# Fitting a minibinder to a Roadblock/LAMTOR2 domain

The starting design is a 64-residue minibinder that lays its first two helices against a Roadblock/LAMTOR2 domain-containing protein from Nitrososphaerota. All structures here are computed, and the effects on binding are estimates drawn from them, untested by experiment.

Target sequence: MSSDEITKFEQSCQKILELPKIRFVGVINNMGSKIAGNFKEGVTSFLPDKENRRMYVQLMLEYMMRKDFDEKLGSIDYIVSRRTNVTMISIPTKEYLVLISAERDANAQDIVREVNSAFTSLPDVKP

Starting binder: NRLLEEMLRFIRNAKTAADAQEYLELSEDILRYRGDGYTEAEIQEMLPPLRAMAARRKREEAAQ

The two are predicted to dock like this:
Amino acid sequence: MSSDEITKFEQSCQKILELPKIRFVGVINNMGSKIAGNFKEGVTSFLPDKENRRMYVQLMLEYMMRKDFDEKLGSIDYIVSRRTNVTMISIPTKEYLVLISAERDANAQDIVREVNSAFTSLPDVKP
Amino acid sequence: NRLLEEMLRFIRNAKTAADAQEYLELSEDILRYRGDGYTEAEIQEMLPPLRAMAARRKREEAAQ
Repeated sequence: MSSDEITKFEQSCQKILELPKIRFVGVINNMGSKIAGNFKEGVTSFLPDKENRRMYVQLMLEYMMRKDFDEKLGSIDYIVSRRTNVTMISIPTKEYLVLISAERDANAQDIVREVNSAFTSLPDVKP
Repeated sequence: NRLLEEMLRFIRNAKTAADAQEYLELSEDILRYRGDGYTEAEIQEMLPPLRAMAARRKREEAAQ
């Protein structure tokens, strides 16, 4: 991953963090590592860093397993887990998984639209 | 088995043998914690290839 690509991902993440009700945005690569993004300023994670790392790996694996049905059902647009304390959203984008943590009552569909726009409106890193 | 293939990839592509070992431990935890999808027999079928890959990473790093 070039530093220019990381900078572009960080810029997209900053746009997402400006949306209302967003707690966290992260770009997760296919090894389960967060390569860009962070918590919104002033927001404390519900989990320690080691547990967040495990969650990224687990979410990437779950996404990969769910792709087994893409031939018949089509590709996954997004996955939402609405929890008592938080709404979690996973959005496949190119070879990455964009993870969003938002307030429980956030509108997931609105967030997905904005995330897709933020990653589409920035130029792809091309060879 | 798609899950096994992906877990093997994490271990194979880890930066270091120590990182590979961490992926192995995470993989075992995920298999056992998600008990709604896997029987003990299925888990015991998946673990040997994962362990073998982590051991291979240890041998390769030690030979450097």

The site combines a helical surface of the target, from Lys50 to Asp68, with a loop carrying Asn30 and Met31. On the binder's first helix, Leu3, Met7 and Phe10 gather around target Leu61, while Arg2 pairs with target Asp68. On its second helix, Tyr23, Leu26 and Ile30 meet target Val57, Arg54 and Gln58, respectively. Each variant is built on the best design so far, called the template, and compared with it.

## The first helix and the target loop

Is a variant with binder leucine 3 changed to tryptophan and arginine 9 to threonine better, worse or tied? Worse, in the prediction. In the template, Leu3 rests against target Leu61 and Met65, and Arg9 hydrogen-bonds to the backbone of target Asn30. The variant cannot be placed reliably on the target, so we have no new contacts to inspect, and this pair alone cannot tell us which change is responsible.

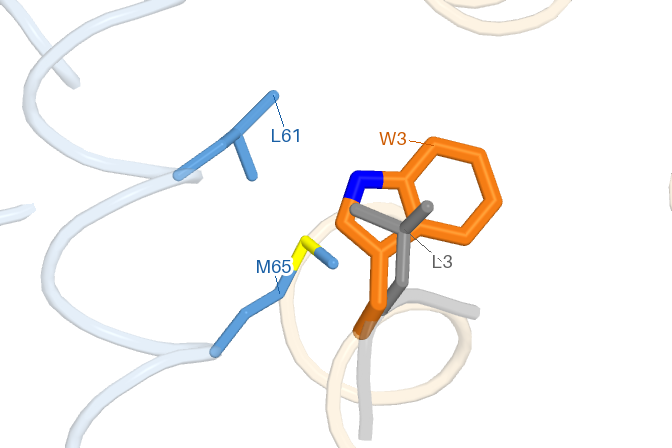
Leucine 3 to tryptophan, overlaid on the template's pose near target Leu61 and Met65, with the old side chain gray, the new one orange and target residues blue. Here and below, any dashes link polar atoms that lie close in one sampled model; the description keeps to bonds found in a majority of the models.

Does changing arginine 2 to lysine and glutamate 6 to aspartate strengthen or weaken the complex? It is predicted to weaken it. Binder Arg2 forms a salt bridge with target Asp68, and Glu6 lies against target Met64; with the replacements, no dependable binding arrangement emerges. Both changes preserve charge while shortening the side chain, so reach may matter at one or both positions.

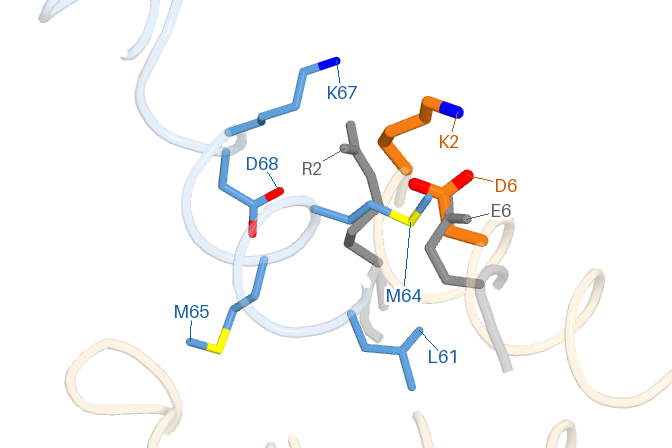
Arginine 2 to lysine and glutamate 6 to aspartate, near target Met64, Met65 and Asp68.

What is your best estimate for arginine 9 to alanine: does it strengthen, weaken or preserve binding? It weakens it, by the computed estimate. Alanine's methyl group cannot reproduce arginine's hydrogen bond to target Asn30, and it offers much less surface. The variant's position on the target is uncertain, however, so we cannot pin the loss on a particular contact.

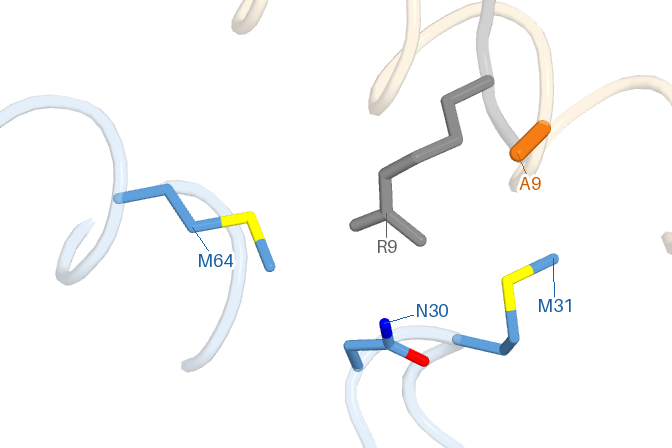
Arginine 9 to alanine, beside target Asn30, Met31 and Met64.

Does arginine 9 to glycine retain, exceed or fall short of the template's binding? It is expected to fall short, again without a trustworthy bound structure. Glycine removes the whole side chain that lay against target Asn30. It also makes the backbone more flexible, which may unsettle the first helix.

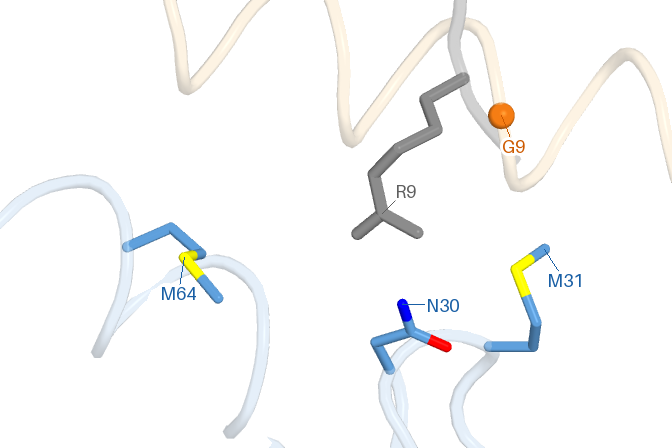
Arginine 9 to glycine, with target Asn30, Met31 and Met64.

Is there any binding benefit from arginine 9 to isoleucine? No benefit and no harm are predicted, so the template stays. Ile9 makes no lasting contact with the target. Elsewhere, binder Arg2 gains contact with target Met65 and Phe10 with target Met60, while Tyr23 loses its hydrogen bond to target Arg53. The bond to Asn30 therefore appears dispensable, though the contacts do not clearly explain why isoleucine fares better than alanine.

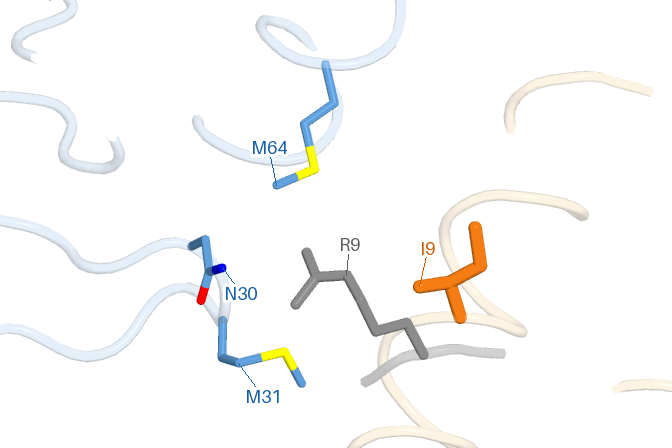
Arginine 9 to isoleucine, near target Asn30, Met31 and Met64.

Could leucine 3 to tryptophan, on its own, boost binding? No, predicted binding stays about level, and Leu3 is kept. Tryptophan holds on to target Leu61 but gives up Met65, while binder Glu6 picks up target Leu61 and Tyr33 meets target Arg54. Since the large ring is tolerated alone, the earlier loss probably comes from threonine at position 9, or from the combination.

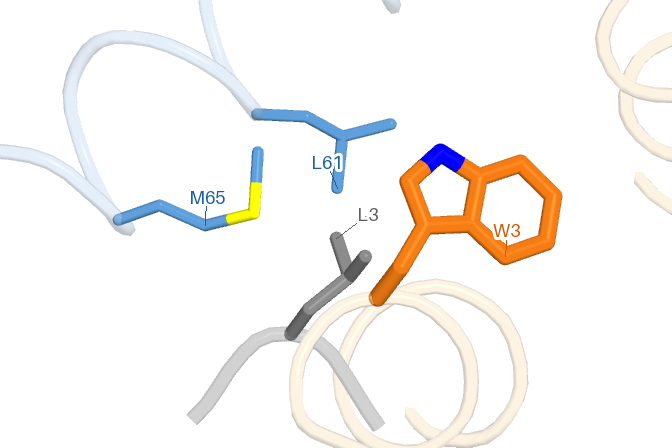
Leucine 3 to tryptophan, beside target Leu61 and Met65.

## The second helix and its neighbors

How would you tag leucine 26 to isoleucine: better, worse or a tie? Better, as modeled, and this variant becomes the template. Binder Leu26 leans on target Arg54; Ile26 keeps that contact and also reaches Val57. The two side chains have the same atoms, but isoleucine branches closer to the backbone. That shape plausibly fits more closely against the valine and the hydrocarbon stem of the arginine.

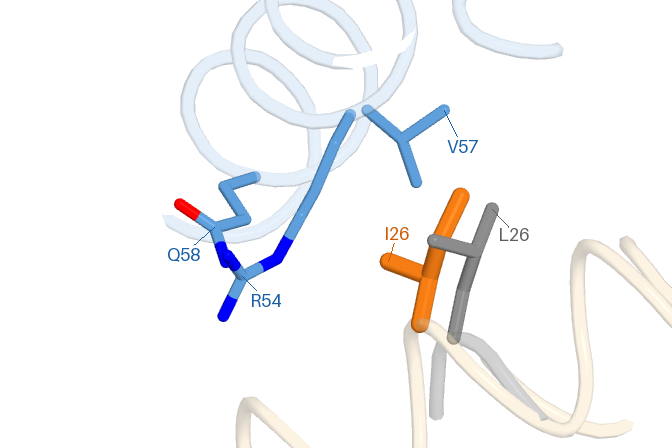
Leucine 26 to isoleucine, among target Arg54, Val57 and Gln58.

Is the complex strengthened or weakened by leucine 3 to glutamate together with isoleucine 26 to arginine? Greatly weakened, in the prediction. In this template, Leu3 touches target Met65 and Ile26 covers target Arg54 and Val57, but the variant finds no convincing placement. Both changes put charge where nonpolar contacts were, and Arg26 might also repel target Arg54. Either change could account for the loss.

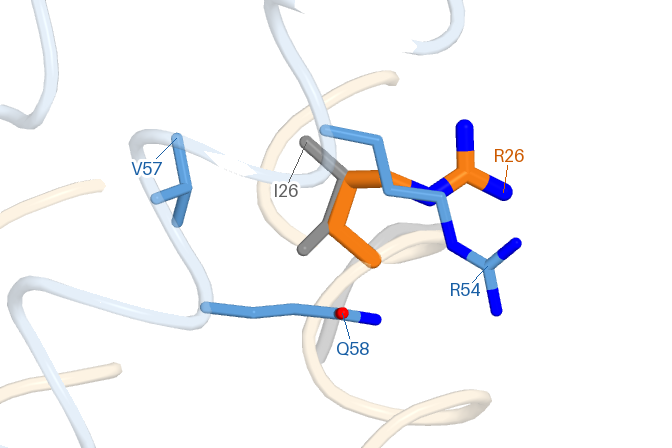
Isoleucine 26 to arginine, overlaid on the template's pose near target Arg54, Val57 and Gln58.

In the binder loop after the second helix, would you estimate that arginine 34 to glycine with aspartate 36 to tyrosine strengthens, weakens or preserves binding? It strengthens it, by the computed estimate, and both changes enter the template. Arg34 pairs with target Glu62 in the starting design, but by this stage neither it nor Asp36 holds a steady contact. Now the Gly34 backbone hydrogen-bonds to target Gln58, and Tyr36 bonds to both Gln58 and Glu62 while resting against the latter.

Glycine may let the loop turn toward the target, and tyrosine replaces a negative charge near a glutamate, but we cannot divide the credit. The effects also spread: binder Arg2 and Leu3 add contact with target Asp68 and Leu61, respectively, Glu22 gains a salt bridge to target Arg53, and Tyr23 lets go of target Arg53 and Val57.

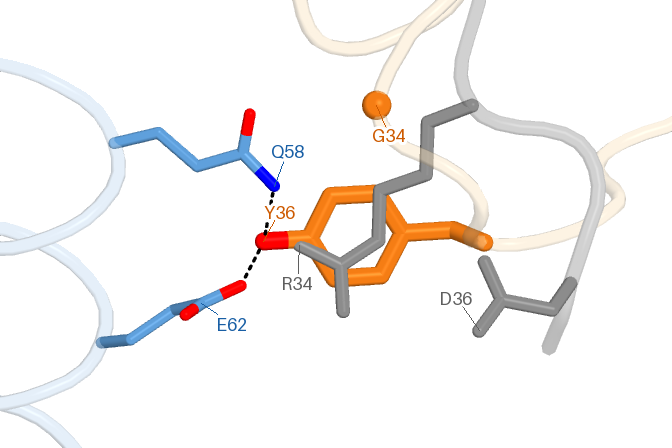
Arginine 34 to glycine and aspartate 36 to tyrosine near target Gln58 and Glu62, with the old binder overlaid on the new pose.

## The nonpolar center and its charged rim

With phenylalanine 10 changed to arginine and isoleucine 30 to leucine, does the binder match, exceed or fall short of the template? It is predicted to fall far short. Binder Phe10 nestles among target Met31, Val57, Met60 and Leu61, while Ile30 meets target Arg54, Val57 and Gln58. No reliable complex emerges for the variant. Burying a charge in that nonpolar cluster is a likely cost, although the pair does not isolate it.

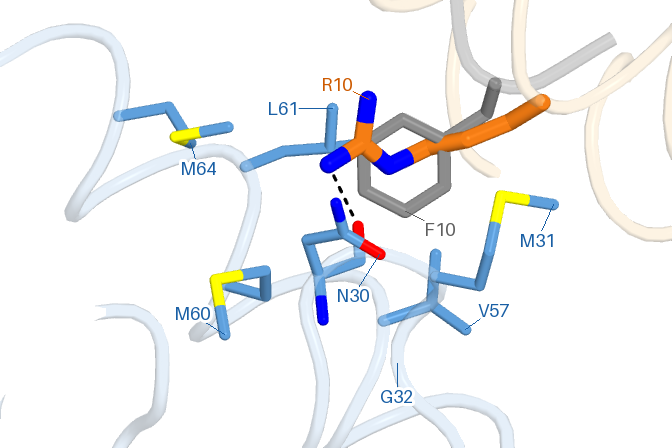
Phenylalanine 10 to arginine, among target residues including Met31, Val57, Met60 and Leu61.

Does any benefit come from glutamate 22 to arginine with aspartate 29 to histidine? None; the pair is a large predicted liability. Binder Glu22 forms the salt bridge with target Arg53, whereas Asp29 only grazes target Lys50 and Arg54. The variant's placement is unresolved, but charge suggests a reason: two acidic groups disappear beside a basic patch, and one is replaced by a positive charge.

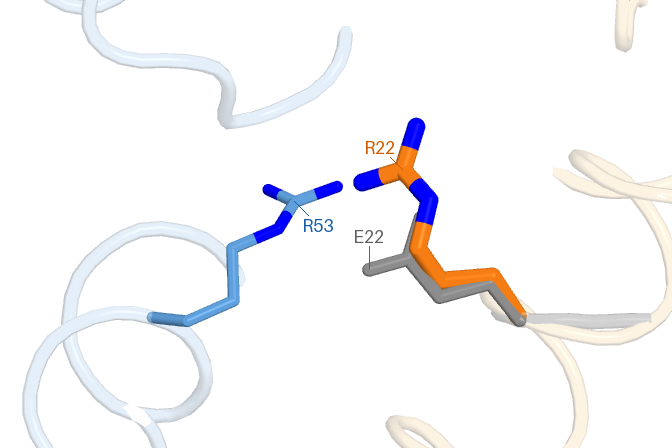
Glutamate 22 to arginine, overlaid on the template's pose beside target Arg53.

Could aspartate 29 to glutamine with isoleucine 30 to leucine improve binding? No, it is expected to stay level, and neither change is kept. Gln29 only brushes the target, and Leu30 trades target Arg54, Val57 and Gln58 for Leu61 and Met65. Among other shifts, binder Leu3 and Met7 lose target Leu61, while Arg9 and Phe10 gain target Asn30.

Gains and losses seem to cancel. Because Leu30 and the loss of Asp29 are tolerated here, suspicion for the two preceding results falls mainly on Arg10 and Arg22.

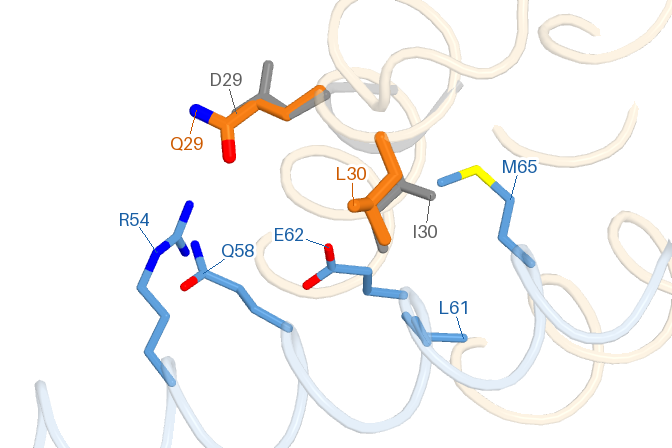
Aspartate 29 to glutamine and isoleucine 30 to leucine near target Arg54, Gln58, Leu61 and Met65, with the old binder overlaid on the new pose.

Would you call glutamate 6 to leucine with arginine 9 to glutamate better, worse or a tie? Far better, in the prediction, and both changes join the template. Binder Glu6 touches target Met64 alone, whereas Leu6 lies against both Met64 and Met65, and Phe10 now reaches Met64 too. Position 9 goes from glancing contacts to no steady one.

A nonpolar side chain should suit two methionines better than a carboxylate, which is costly to take out of water. That makes Leu6 the natural explanation, but neither change is tested alone.

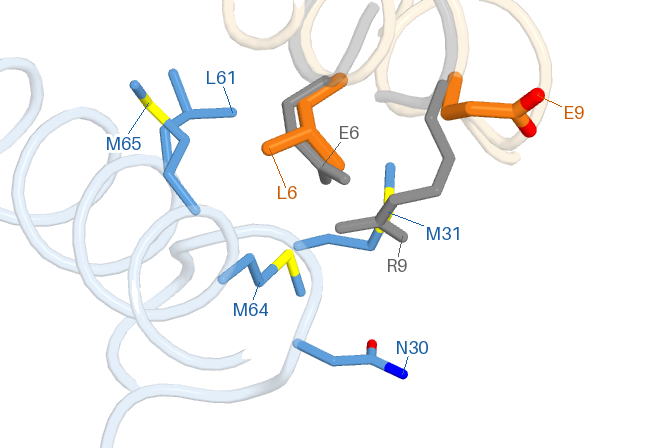
Glutamate 6 to leucine and arginine 9 to glutamate, near target Asn30, Met31, Met64 and Met65.

Do arginine 2 to tyrosine and isoleucine 26 to tryptophan strengthen or weaken the complex? They weaken it sharply, as modeled. Tyr2 touches target Met65 but forfeits the salt bridge to Asp68. Trp26 meets the same target residues as Ile26 now does: Arg53, Arg54 and Val57. Although binder Tyr23 regains target Val57, Ile30 loses target Arg54 and Val57, and Leu6 loses target Met65. The bulky rings may be displacing their neighbors, adding to the cost of the missing charge pair.

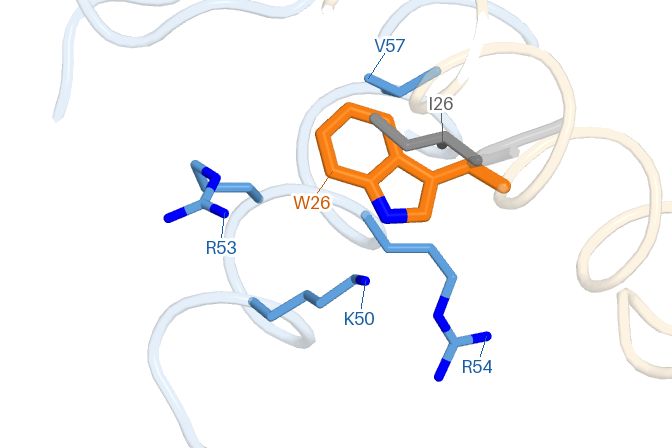
Isoleucine 26 to tryptophan, beside target Lys50, Arg53, Arg54 and Val57.

What would you estimate for phenylalanine 10 to methionine: stronger, weaker or preserved binding? Weaker, by the computed estimate. Met10 keeps contact with target Met31, Val57 and Leu61 but misses Met64. Being nonpolar is apparently not enough here, and a slim, flexible chain probably fills the space less well than a broad, rigid ring.

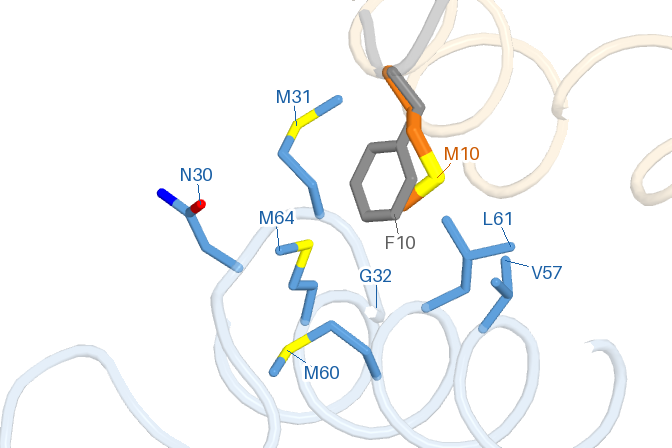
Phenylalanine 10 to methionine, among target residues including Met31, Val57, Leu61 and Met64.

Does phenylalanine 10 to glutamine with tyrosine 33 to alanine retain, exceed or fall short of the template's binding? It falls far short in the prediction. Gln10 touches target Met31 and Leu61 and adds a hydrogen bond to the Asn30 backbone, but loses Val57 and Met64. Binder position 33 only skims target Arg54 before and after. The lost nonpolar contact at position 10 is the likelier cause, though a contribution from Ala33 cannot be excluded.

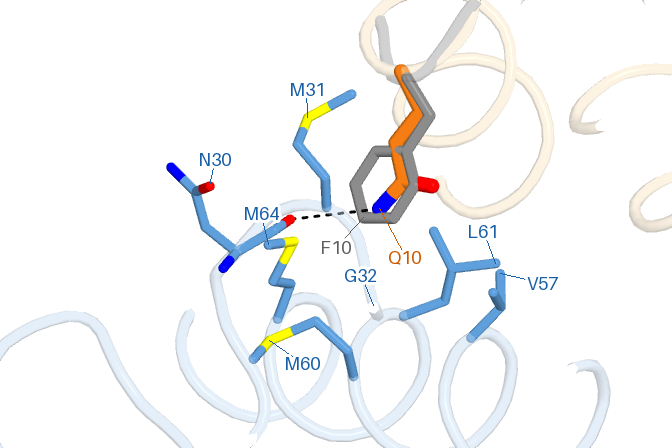
Phenylalanine 10 to glutamine, near target Asn30, Met31, Val57, Leu61 and Met64.

## The whole interface

The best design of the series carries Leu6, Glu9, Ile26, Gly34 and Tyr36, and its predicted binding is far better than that of the starting design.

Final binder: NRLLELMLEFIRNAKTAADAQEYLEISEDILRYGGYGYTEAEIQEMLPPLRAMAARRKREEAAQ

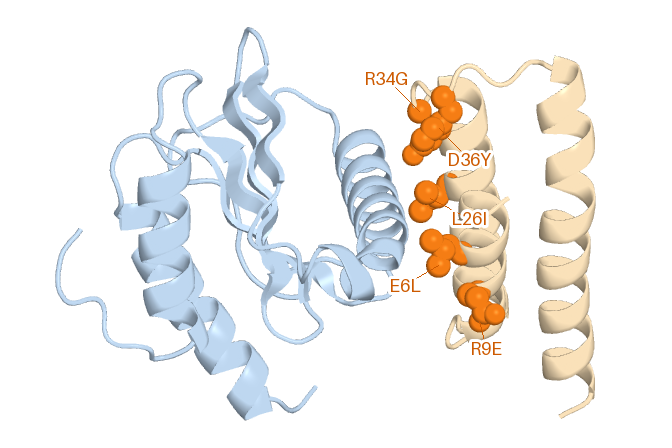
The final complex, with the target pale blue, the binder pale orange and side chains that differ from the start as orange spheres.

What, then, does this target want from a binder? The predictions favor a nonpolar face on the first helix, centered on an aromatic Phe10 that spans target Met31, Val57, Leu61 and Met64. Binder Leu3, Leu6 and Met7 extend that face over target Leu61, Met64 and Met65, while Asn13 and Tyr23 hold target Met31. On the second helix, they favor compact, branched side chains, with isoleucine ahead of leucine at 26 and either apparently acceptable at 30.

Around this center, they favor matched polar partners: Arg2 for target Asp68, Glu22 for target Arg53, and the Gly34 and Tyr36 loop for target Gln58 and Glu62. Position 9 needs no steady contact, though alanine and glycine fare poorly there. The predictions argue against replacing the ring at 10 with a flexible or polar chain. With less certainty, because those changes come in pairs, they also argue against charge on the nonpolar face, a positive residue opposite target Arg53, and bulky rings at 2 and 26.